# Reading a minibinder interface on an ArsR/SmtB family transcription factor

The surface this minibinder covers is a hydrophobic patch between helices, with a loop exposing backbone groups on one side and charged residues around the rim. It belongs to an ArsR/SmtB family transcription factor from Microbacteriaceae. Every structure and binding effect here is computed rather than measured.

Target: MERSILVDSTATPAITPEDADVARAVRVLALLAEPTRFRIILATQYGPMSVNHLADIVERSPAAVSQHLAKLRAAGLVRRESHGNQAFYSAVDEHAIAIAHAVAMQAEHHADGTSSQHHAGENPT

Starting binder, 67 residues: PSEDEKERLKMEAMVKKILKEIFPGAPLAKFWVRVGLAHFRQMYQDKKKVTEEDVEEFIKLVREELQ

Structure prediction before any mutation:
Amino acid sequence: MERSILVDSTATPAITPEDADVARAVRVLALLAEPTRFRIILATQYGPMSVNHLADIVERSPAAVSQHLAKLRAAGLVRRESHGNQAFYSAVDEHAIAIAHAVAMQAEHHADGTSSQHHAGENPT
Amino acid sequence: PSEDEKERLKMEAMVKKILKEIFPGAPLAKFWVRVGLAHFRQMYQDKKKVTEEDVEEFIKLVREELQ
């Protein structure tokens, strides 16, 4: 237990709206730190996708994809819609979509190989 | 495979070729071709006959999304 929290009753509470937002943001990063979930967010940002089509895109079984989708849905990162007998998923969290897209762009710049373009593509120190 | 299924596979191959032309130097180009092809399959999955006009309409939507 932190003594500073007990000493200053006018200080920001241990859990504030800003602290809850930071915790939610960090949880999003942890969820995206898995390659299949990362690809699912990228694949579903432009419209709803069925589990079977997502499985083809990310090259995993439909069962594995469903487990990843359940985790993403529980965290509010995708929504599920039913059309007939099929379930469709869309990425819906602006933060997760923006992070995934930005990281994908950064990773592709670093994957250019050993050509003379390496000097132009490297990150600054 | 039925004649309709053979024609669908031909249209999918056409879509794949065009998507490769759209993304040849794009980051993650192979992934985006796969995503695009999956969207095409899903959009026309309930249509009995898939035509070159459907391919043209789909590619138009893809290009609009990229702008």

The binder's second helix makes most of the contact, laying Phe31, Trp32, Val35 and Ala38 over the target's Leu42, Ala43, Tyr46 and Ile57. Each step mutates the best design so far and is compared with it. Mutations always refer to the binder.

## Helix 2 and the target's Tyr46–Ser50 loop

Step 1 is F31T+W32G+Q42N, together with E65W, and for binding it is predicted to be severely detrimental. In the starting binder, Phe31 and Trp32 both cover target Leu42, Gln42 hydrogen-bonds to the backbone of target Pro48 and Ser50, and Glu65 leans on target Tyr46. The variant has no reliable placement. Stripping two aromatic rings and shortening the amide could each hurt, but their effects can't be separated.

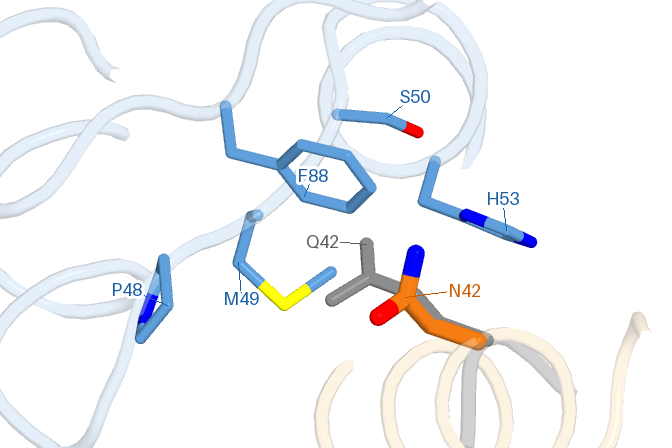
Q42N near target Pro48, Ser50 and His53, overlaid on the earlier pose, with the old side chain gray, the new one orange and target residues blue. These views use one predicted model apiece and draw its polar contacts as dashes; the text goes by what most predictions agree on, which may be fewer bonds.

Once L28M+A38L+R41F+E65D is made in step 2, the predicted interaction is badly undermined. Binder Leu28 and Arg41 only graze the target beforehand, whereas Ala38 sits against target Ile57 and Glu65 against Tyr46. No convincing complex emerges. Leucine may crowd the space that alanine fits, and aspartate has less chain to lay on a ring.

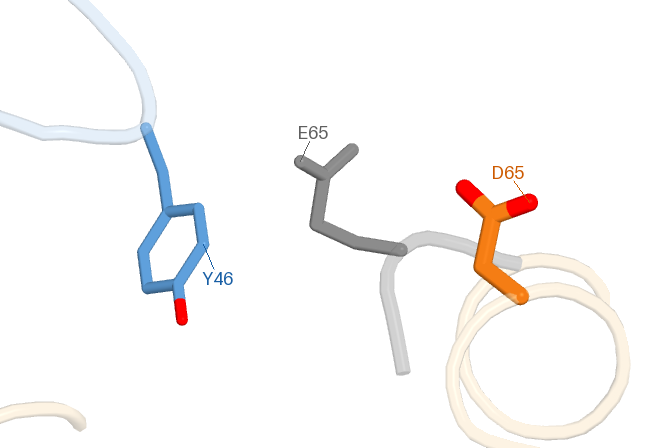
E65D beside target Tyr46, overlaid on the earlier pose.

In step 3, F31M+Q42R renders the binder less sticky in the prediction. Binder Phe31 normally rests on target Arg39, Leu42 and Ile57, while Gln42 fits among target Met49, His53 and Phe88. The new arrangement is uncertain. Methionine lacks the flat ring, and arginine is longer than glutamine and cannot accept hydrogen bonds, so either could be responsible.

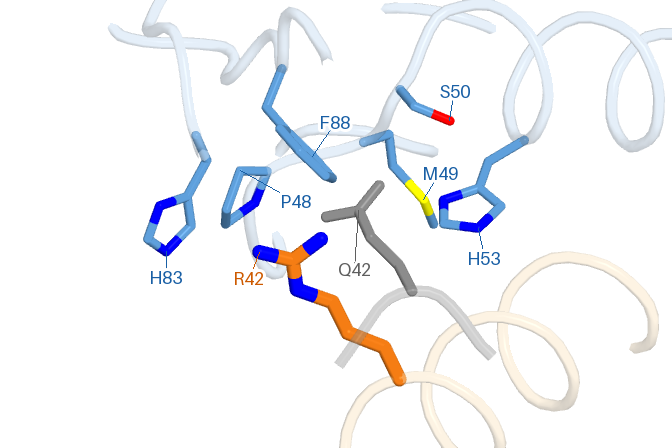
Q42R with target Pro48, Met49, Ser50, His53 and Phe88.

With H39I in step 4, the binder is expected to grip the target worse. Binder His39 lies on target Gly47 and Met49, and the isoleucine version finds no dependable pose. My inference is that a branched, purely nonpolar side chain is a poor match for a loop with exposed backbone carbonyls.

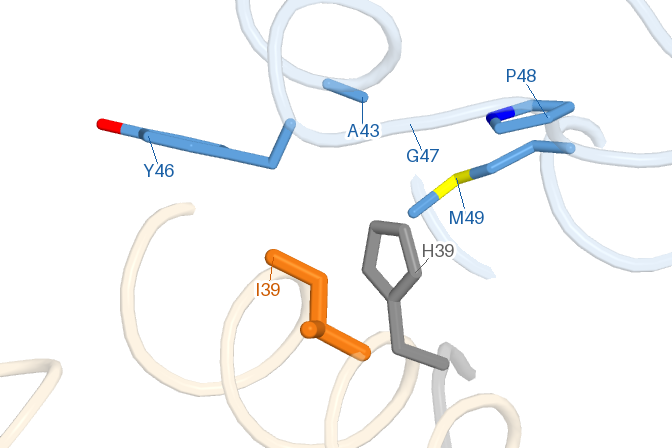
H39I beside target Tyr46, Gly47 and Met49.

## The rim and the contacts with Tyr46

Introduce P27K+L28V+R34N+R41H in step 5 and you get essentially no shift in predicted binding. Binder positions 27 and 28 let go of the area around target Glu108, and Asn34 gives up the arginine's salt bridge to target Glu59. However, binder Lys30 takes over that bridge, His41 settles on target His53, and Ala38 moves from Ile57 to Met49 and His53. Gains and losses may cancel, and the starting design stays.

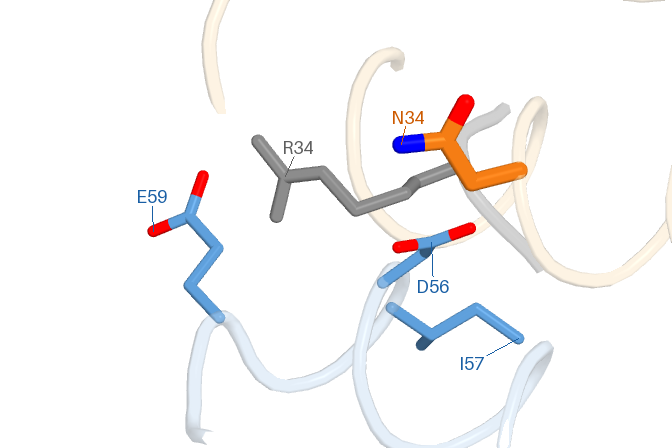
R34N near target Asp56, Ile57 and Glu59.

Following A26E+H39R in step 6, the complex is predicted to be more stable. Binder Arg39 keeps the histidine's contact with target Met49 and lies on Tyr46 in place of Gly47. Its long chain and flat guanidinium suit an aromatic neighbor. Binder Glu26 newly touches target Glu108, an unpromising charge pairing, so arginine is the likelier contributor, although neither is tested alone. Both mutations are carried forward.

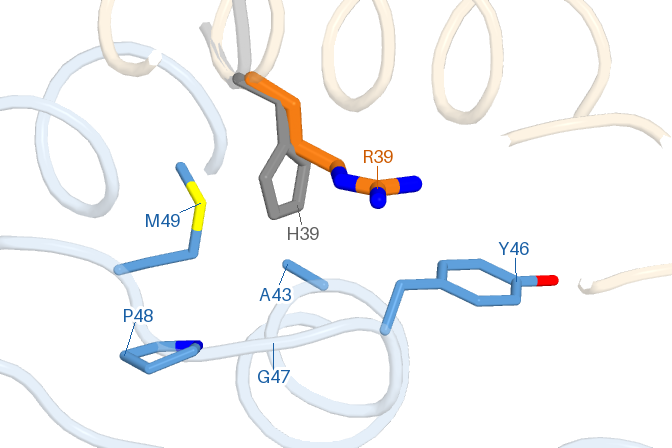
H39R with target Ala43, Tyr46, Gly47 and Met49.

As far as binding goes, P24K in step 7 is predicted to be beneficial. Neither proline nor lysine at this binder loop position makes lasting contact with the target, so the contacts don't explain the gain. A change in loop flexibility or overall charge is possible. Lys24 joins the best design so far.

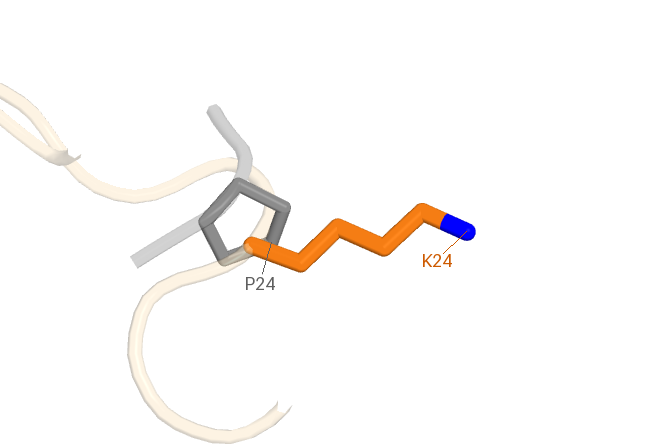
P24K, with no target residue close enough to draw.

Once M14E+R41K+M43K+E65M is made in step 8, the modelled interaction is strengthened. Binder positions 14 and 43 stay clear of the target, and Lys41 skims target His53 as arginine did. Met65 keeps the contact with target Tyr46, offering the ring a nonpolar chain in place of an acid.

Meanwhile, binder Arg39 gains hydrogen bonds to the backbone of target Ala43 and Gly47, while Gln42 loses its bond to His53. No single mutation can claim the improvement, and all four are kept.

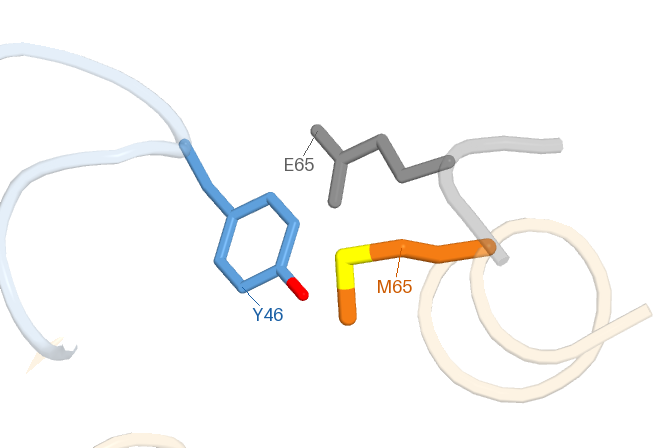
E65M against target Tyr46.

## The hydrophobic patch and its borders

Step 9, W32Y+R34I+V35I+A38T, renders the binder much less sticky in the prediction. Binder Trp32 spans target Leu42, Tyr46 and His101, but tyrosine retains only Tyr46 and adds a hydrogen bond to target Gln45. Ile34 loses the salt bridge to target Glu59, Ile35 trades target Ile57 for Leu42, and Thr38 spreads onto Met49 and His53. The whole binder shifts, suggesting that the new contacts come with a poorer overall fit.

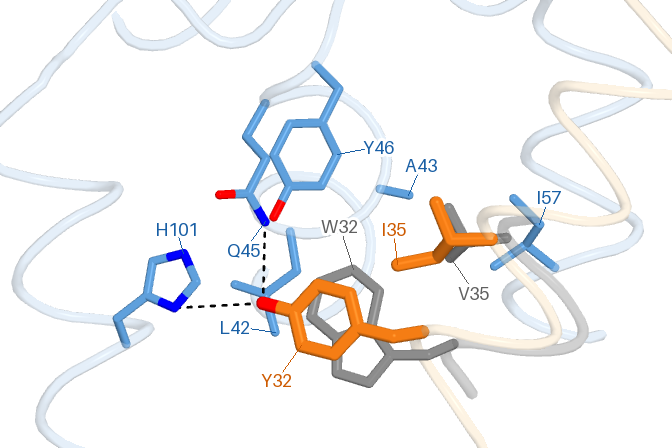
W32Y and V35I among target Leu42, Ala43, Gln45, Tyr46, Ile57 and His101.

With Q45P+M65R in step 10, the binder is predicted to grip worse. Binder Pro45 loses the glutamine's faint contact with target His53 and Gln86, while Arg65 still lies on Tyr46. Binder Arg34 also packs less against target Glu59. These small changes explain little, though proline could strain the loop after helix 2, or a charge at 65 could suit the ring less than methionine.

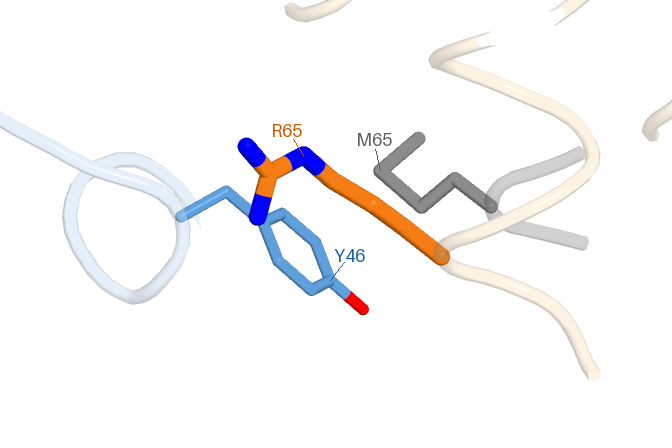
M65R beside target Tyr46.

Introduce L28M+R34Y+A38F+R39L in step 11 and you get a steep decline in predicted binding. The mutations remove binder Arg34's salt bridge and Arg39's backbone hydrogen bonds, and put a ring where Ala38 meets target Ile57. Leu28 is only a marginal contact. With so many plausible causes and no trustworthy pose, the blame can't be assigned.

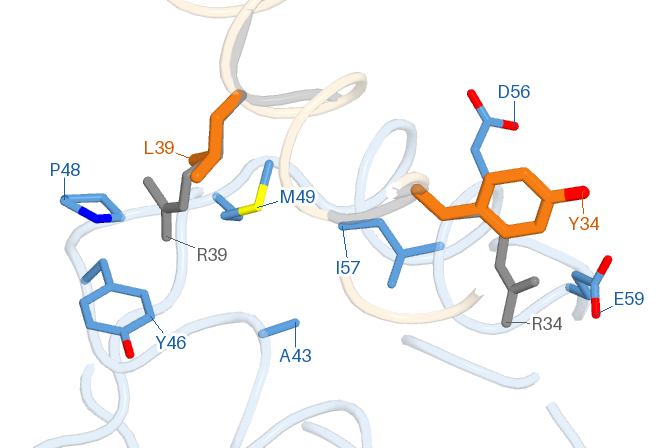
R39L and R34Y near target Tyr46, Met49, Ile57 and Glu59, overlaid on the earlier pose.

Following R34F in step 12, the modelled complex is far less stable. Binder Arg34 packs on target Ile57, hydrogen-bonds to its backbone and pairs with Glu59, despite the nearby positive charge of target Arg39. Phenylalanine only brushes Ile57 and Glu59, and binder Gln42 slips off target Met49.

This edge appears to want a positive partner. That also fits step 5, where losing the arginine is tolerated while binder Lys30 supplies the salt bridge.

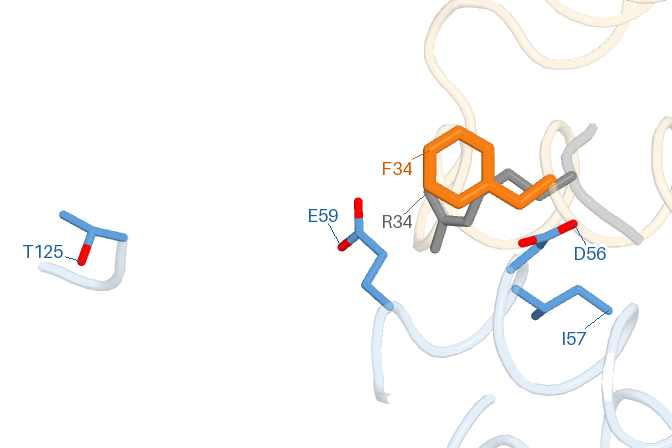
R34F near target Asp56, Ile57 and Glu59.

For binding, R34N+A38D in step 13 is predicted to be strongly detrimental. Binder Arg34 and Ala38 both sit on target Ile57 beforehand, and the variant's position is unresolved. Asn34 is tolerated in step 5, which casts suspicion on Asp38, a charge placed against a hydrophobic side chain. The surrounding sequence differs, though, so this isn't a clean comparison.

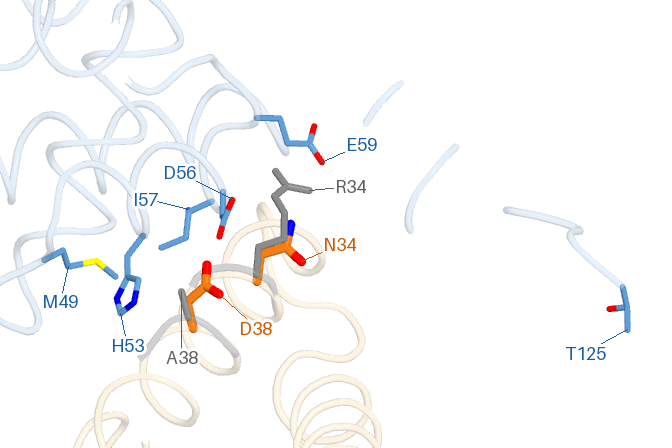
R34N and A38D near target Met49, His53, Ile57 and Glu59.

## The target loop and its flanking helices

Once R39K is made in step 14, the predicted interaction is greatly undermined. Lysine keeps the charge and still lies on target Tyr46 and Met49. However, the hydrogen bonds to the backbone of target Ala43 and Gly47 give way to bonding at Tyr46's backbone, and added contacts with target His53 don't compensate. Charge alone seems insufficient: arginine's broad guanidinium can bridge separate carbonyls in a way that lysine's compact tip apparently cannot here.

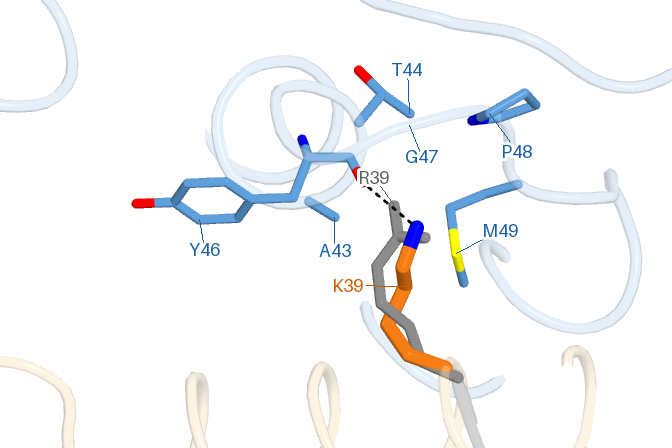
R39K with target Ala43, Tyr46, Gly47 and Met49.

In step 15, Q42Y leaves the binder far less sticky, as modelled. The tyrosine packs on target His53 and Phe88 but loses Met49, along with glutamine's hydrogen bonds to the backbone of Pro48 and Ser50. The binder also moves out of its earlier pose. Aromatic neighbors might seem to invite a ring, yet this site probably depends on a slim side chain that pairs with the backbone.

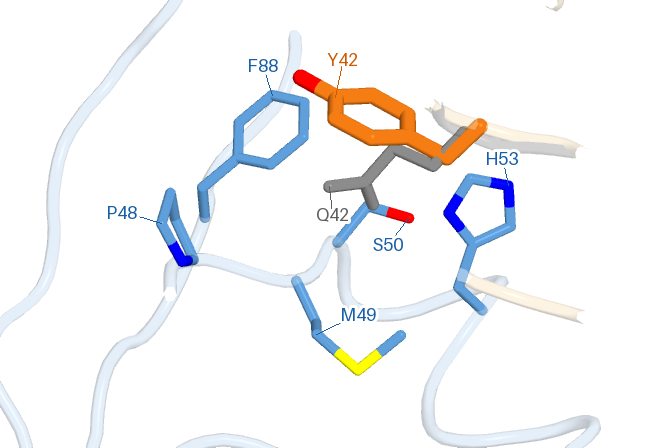
Q42Y among target Pro48, Ser50, His53 and Phe88.

With E26D+Q42E in step 16, the binder is expected to grip much worse. Binder Glu26, now only skirting target His119 to Gly121, becomes an aspartate close to the like charge of target Glu108. Glu42 hydrogen-bonds to target Ser50 and His53 but loses the Pro48 backbone bond and the Phe88 contact. That makes chemical sense, because a carboxylate cannot donate to a carbonyl as an amide can. Either mutation may contribute to the drop.

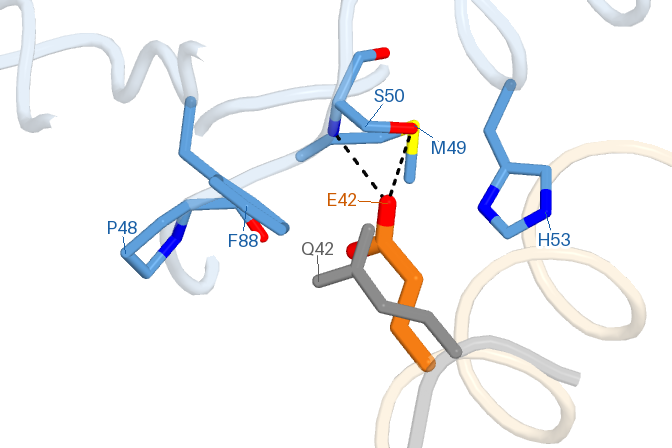
Q42E with target Pro48, Ser50, His53 and Phe88.

Introduce F31T+Q42W in step 17 and the prediction is a sharp decline in binding. Threonine is too small to replace binder Phe31 across target Arg39, Leu42, Ala43 and Ile57, while tryptophan brings a bulky ring to the site of Gln42's backbone bonds. No credible docking remains. The result echoes Q42Y, although the loss of Phe31 may matter as much.

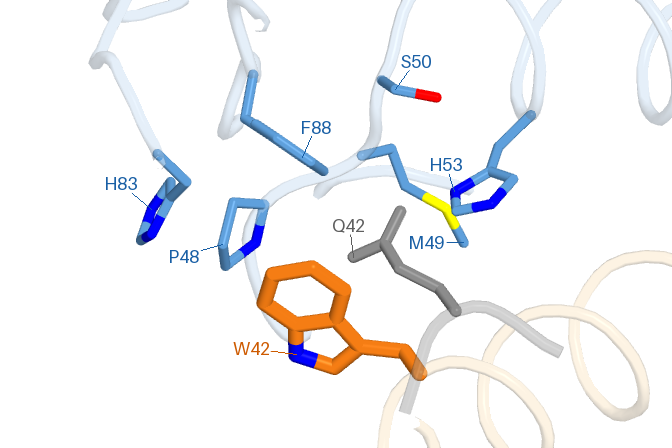
Q42W near target Pro48, Met49, Ser50, His53 and Phe88.

Following E26Q+F31L+R34E+R39Q in step 18, the computed complex is much less stable. Binder Leu31 reaches only target Leu42, and Gln39 keeps only Met49, without the backbone bonds. Glu34 loses the salt bridge to target Glu59, whose charge it now shares, and Gln26 merely grazes Glu108. Several parts of the interface thin out together, which probably accounts for the size of the loss.

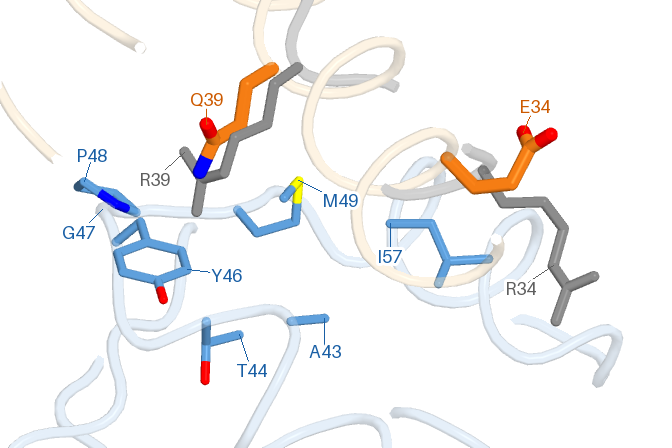
R39Q and R34E near target Ala43, Tyr46, Gly47, Met49 and Ile57.

As for binding, L28V+K30I+V35I+Q42G in step 19 is predicted to be highly detrimental. Binder Leu28 and Lys30 contribute little direct contact, but Val35 fits between target Ala43 and Ile57, and Gln42 holds the target loop. The variant has no well-defined bound position. Glycine removes the amide and tends to loosen a helix, while isoleucine may overfill the valine's space.

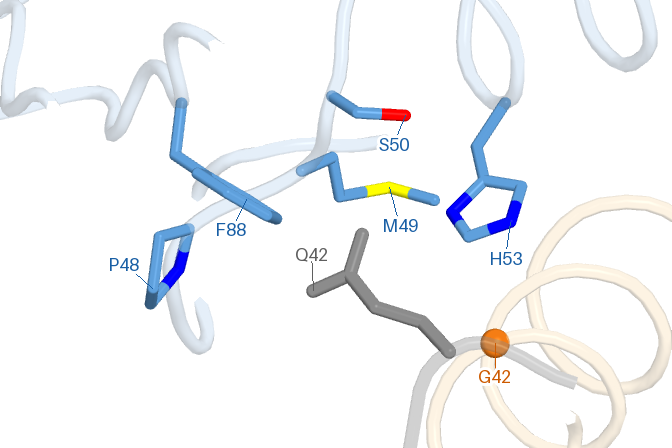
Q42G beside target Pro48, Met49, Ser50, His53 and Phe88.

## The whole interface

The best design overall comes from step 8 and carries M14E+P24K+A26E+H39R+R41K+M43K+E65M. It is predicted to bind far better than the starting design, with a confidently modelled interface.

Final binder: PSEDEKERLKMEAEVKKILKEIFKGEPLAKFWVRVGLARFKQKYQDKKKVTEEDVEEFIKLVREMLQ

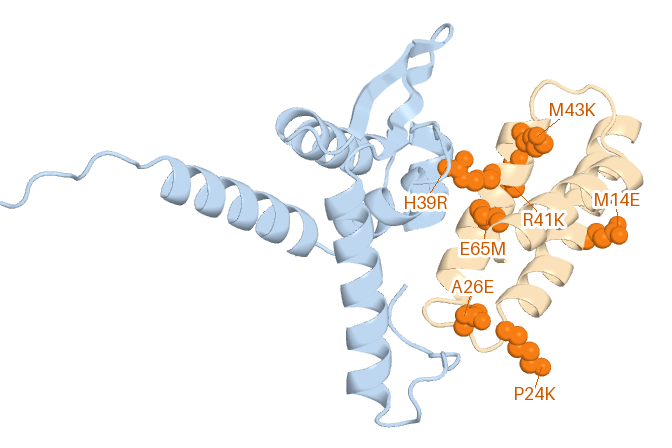
The final complex, with the target pale blue, the binder pale orange and side chains that differ from the start as orange spheres.

## What this target wants

The predictions favor a helix that covers the target's hydrophobic patch with the large rings of binder Phe31 and Trp32, followed by compact Val35 and Ala38 against target Ile57. These positions only ever change in combination, so their individual preferences are less certain.

The clearest evidence concerns three polar binder residues. Arg34 suits the acidic edge at target Glu59, Arg39 bridges the backbone of target Ala43 and Gly47, and Gln42 offers a neutral amide to the backbone of Pro48 and Ser50. At the margins, the predictions favor Lys24, for reasons the contacts don't reveal, and more tentatively Met65 against target Tyr46.

They argue against shrinking the aromatic pair, putting bulk or charge at binder position 38, and leaving target Glu59 without a positive partner. Rings at 34 or 42 also fare poorly, and even lysine is predicted to be a weak substitute for the binder's Arg39.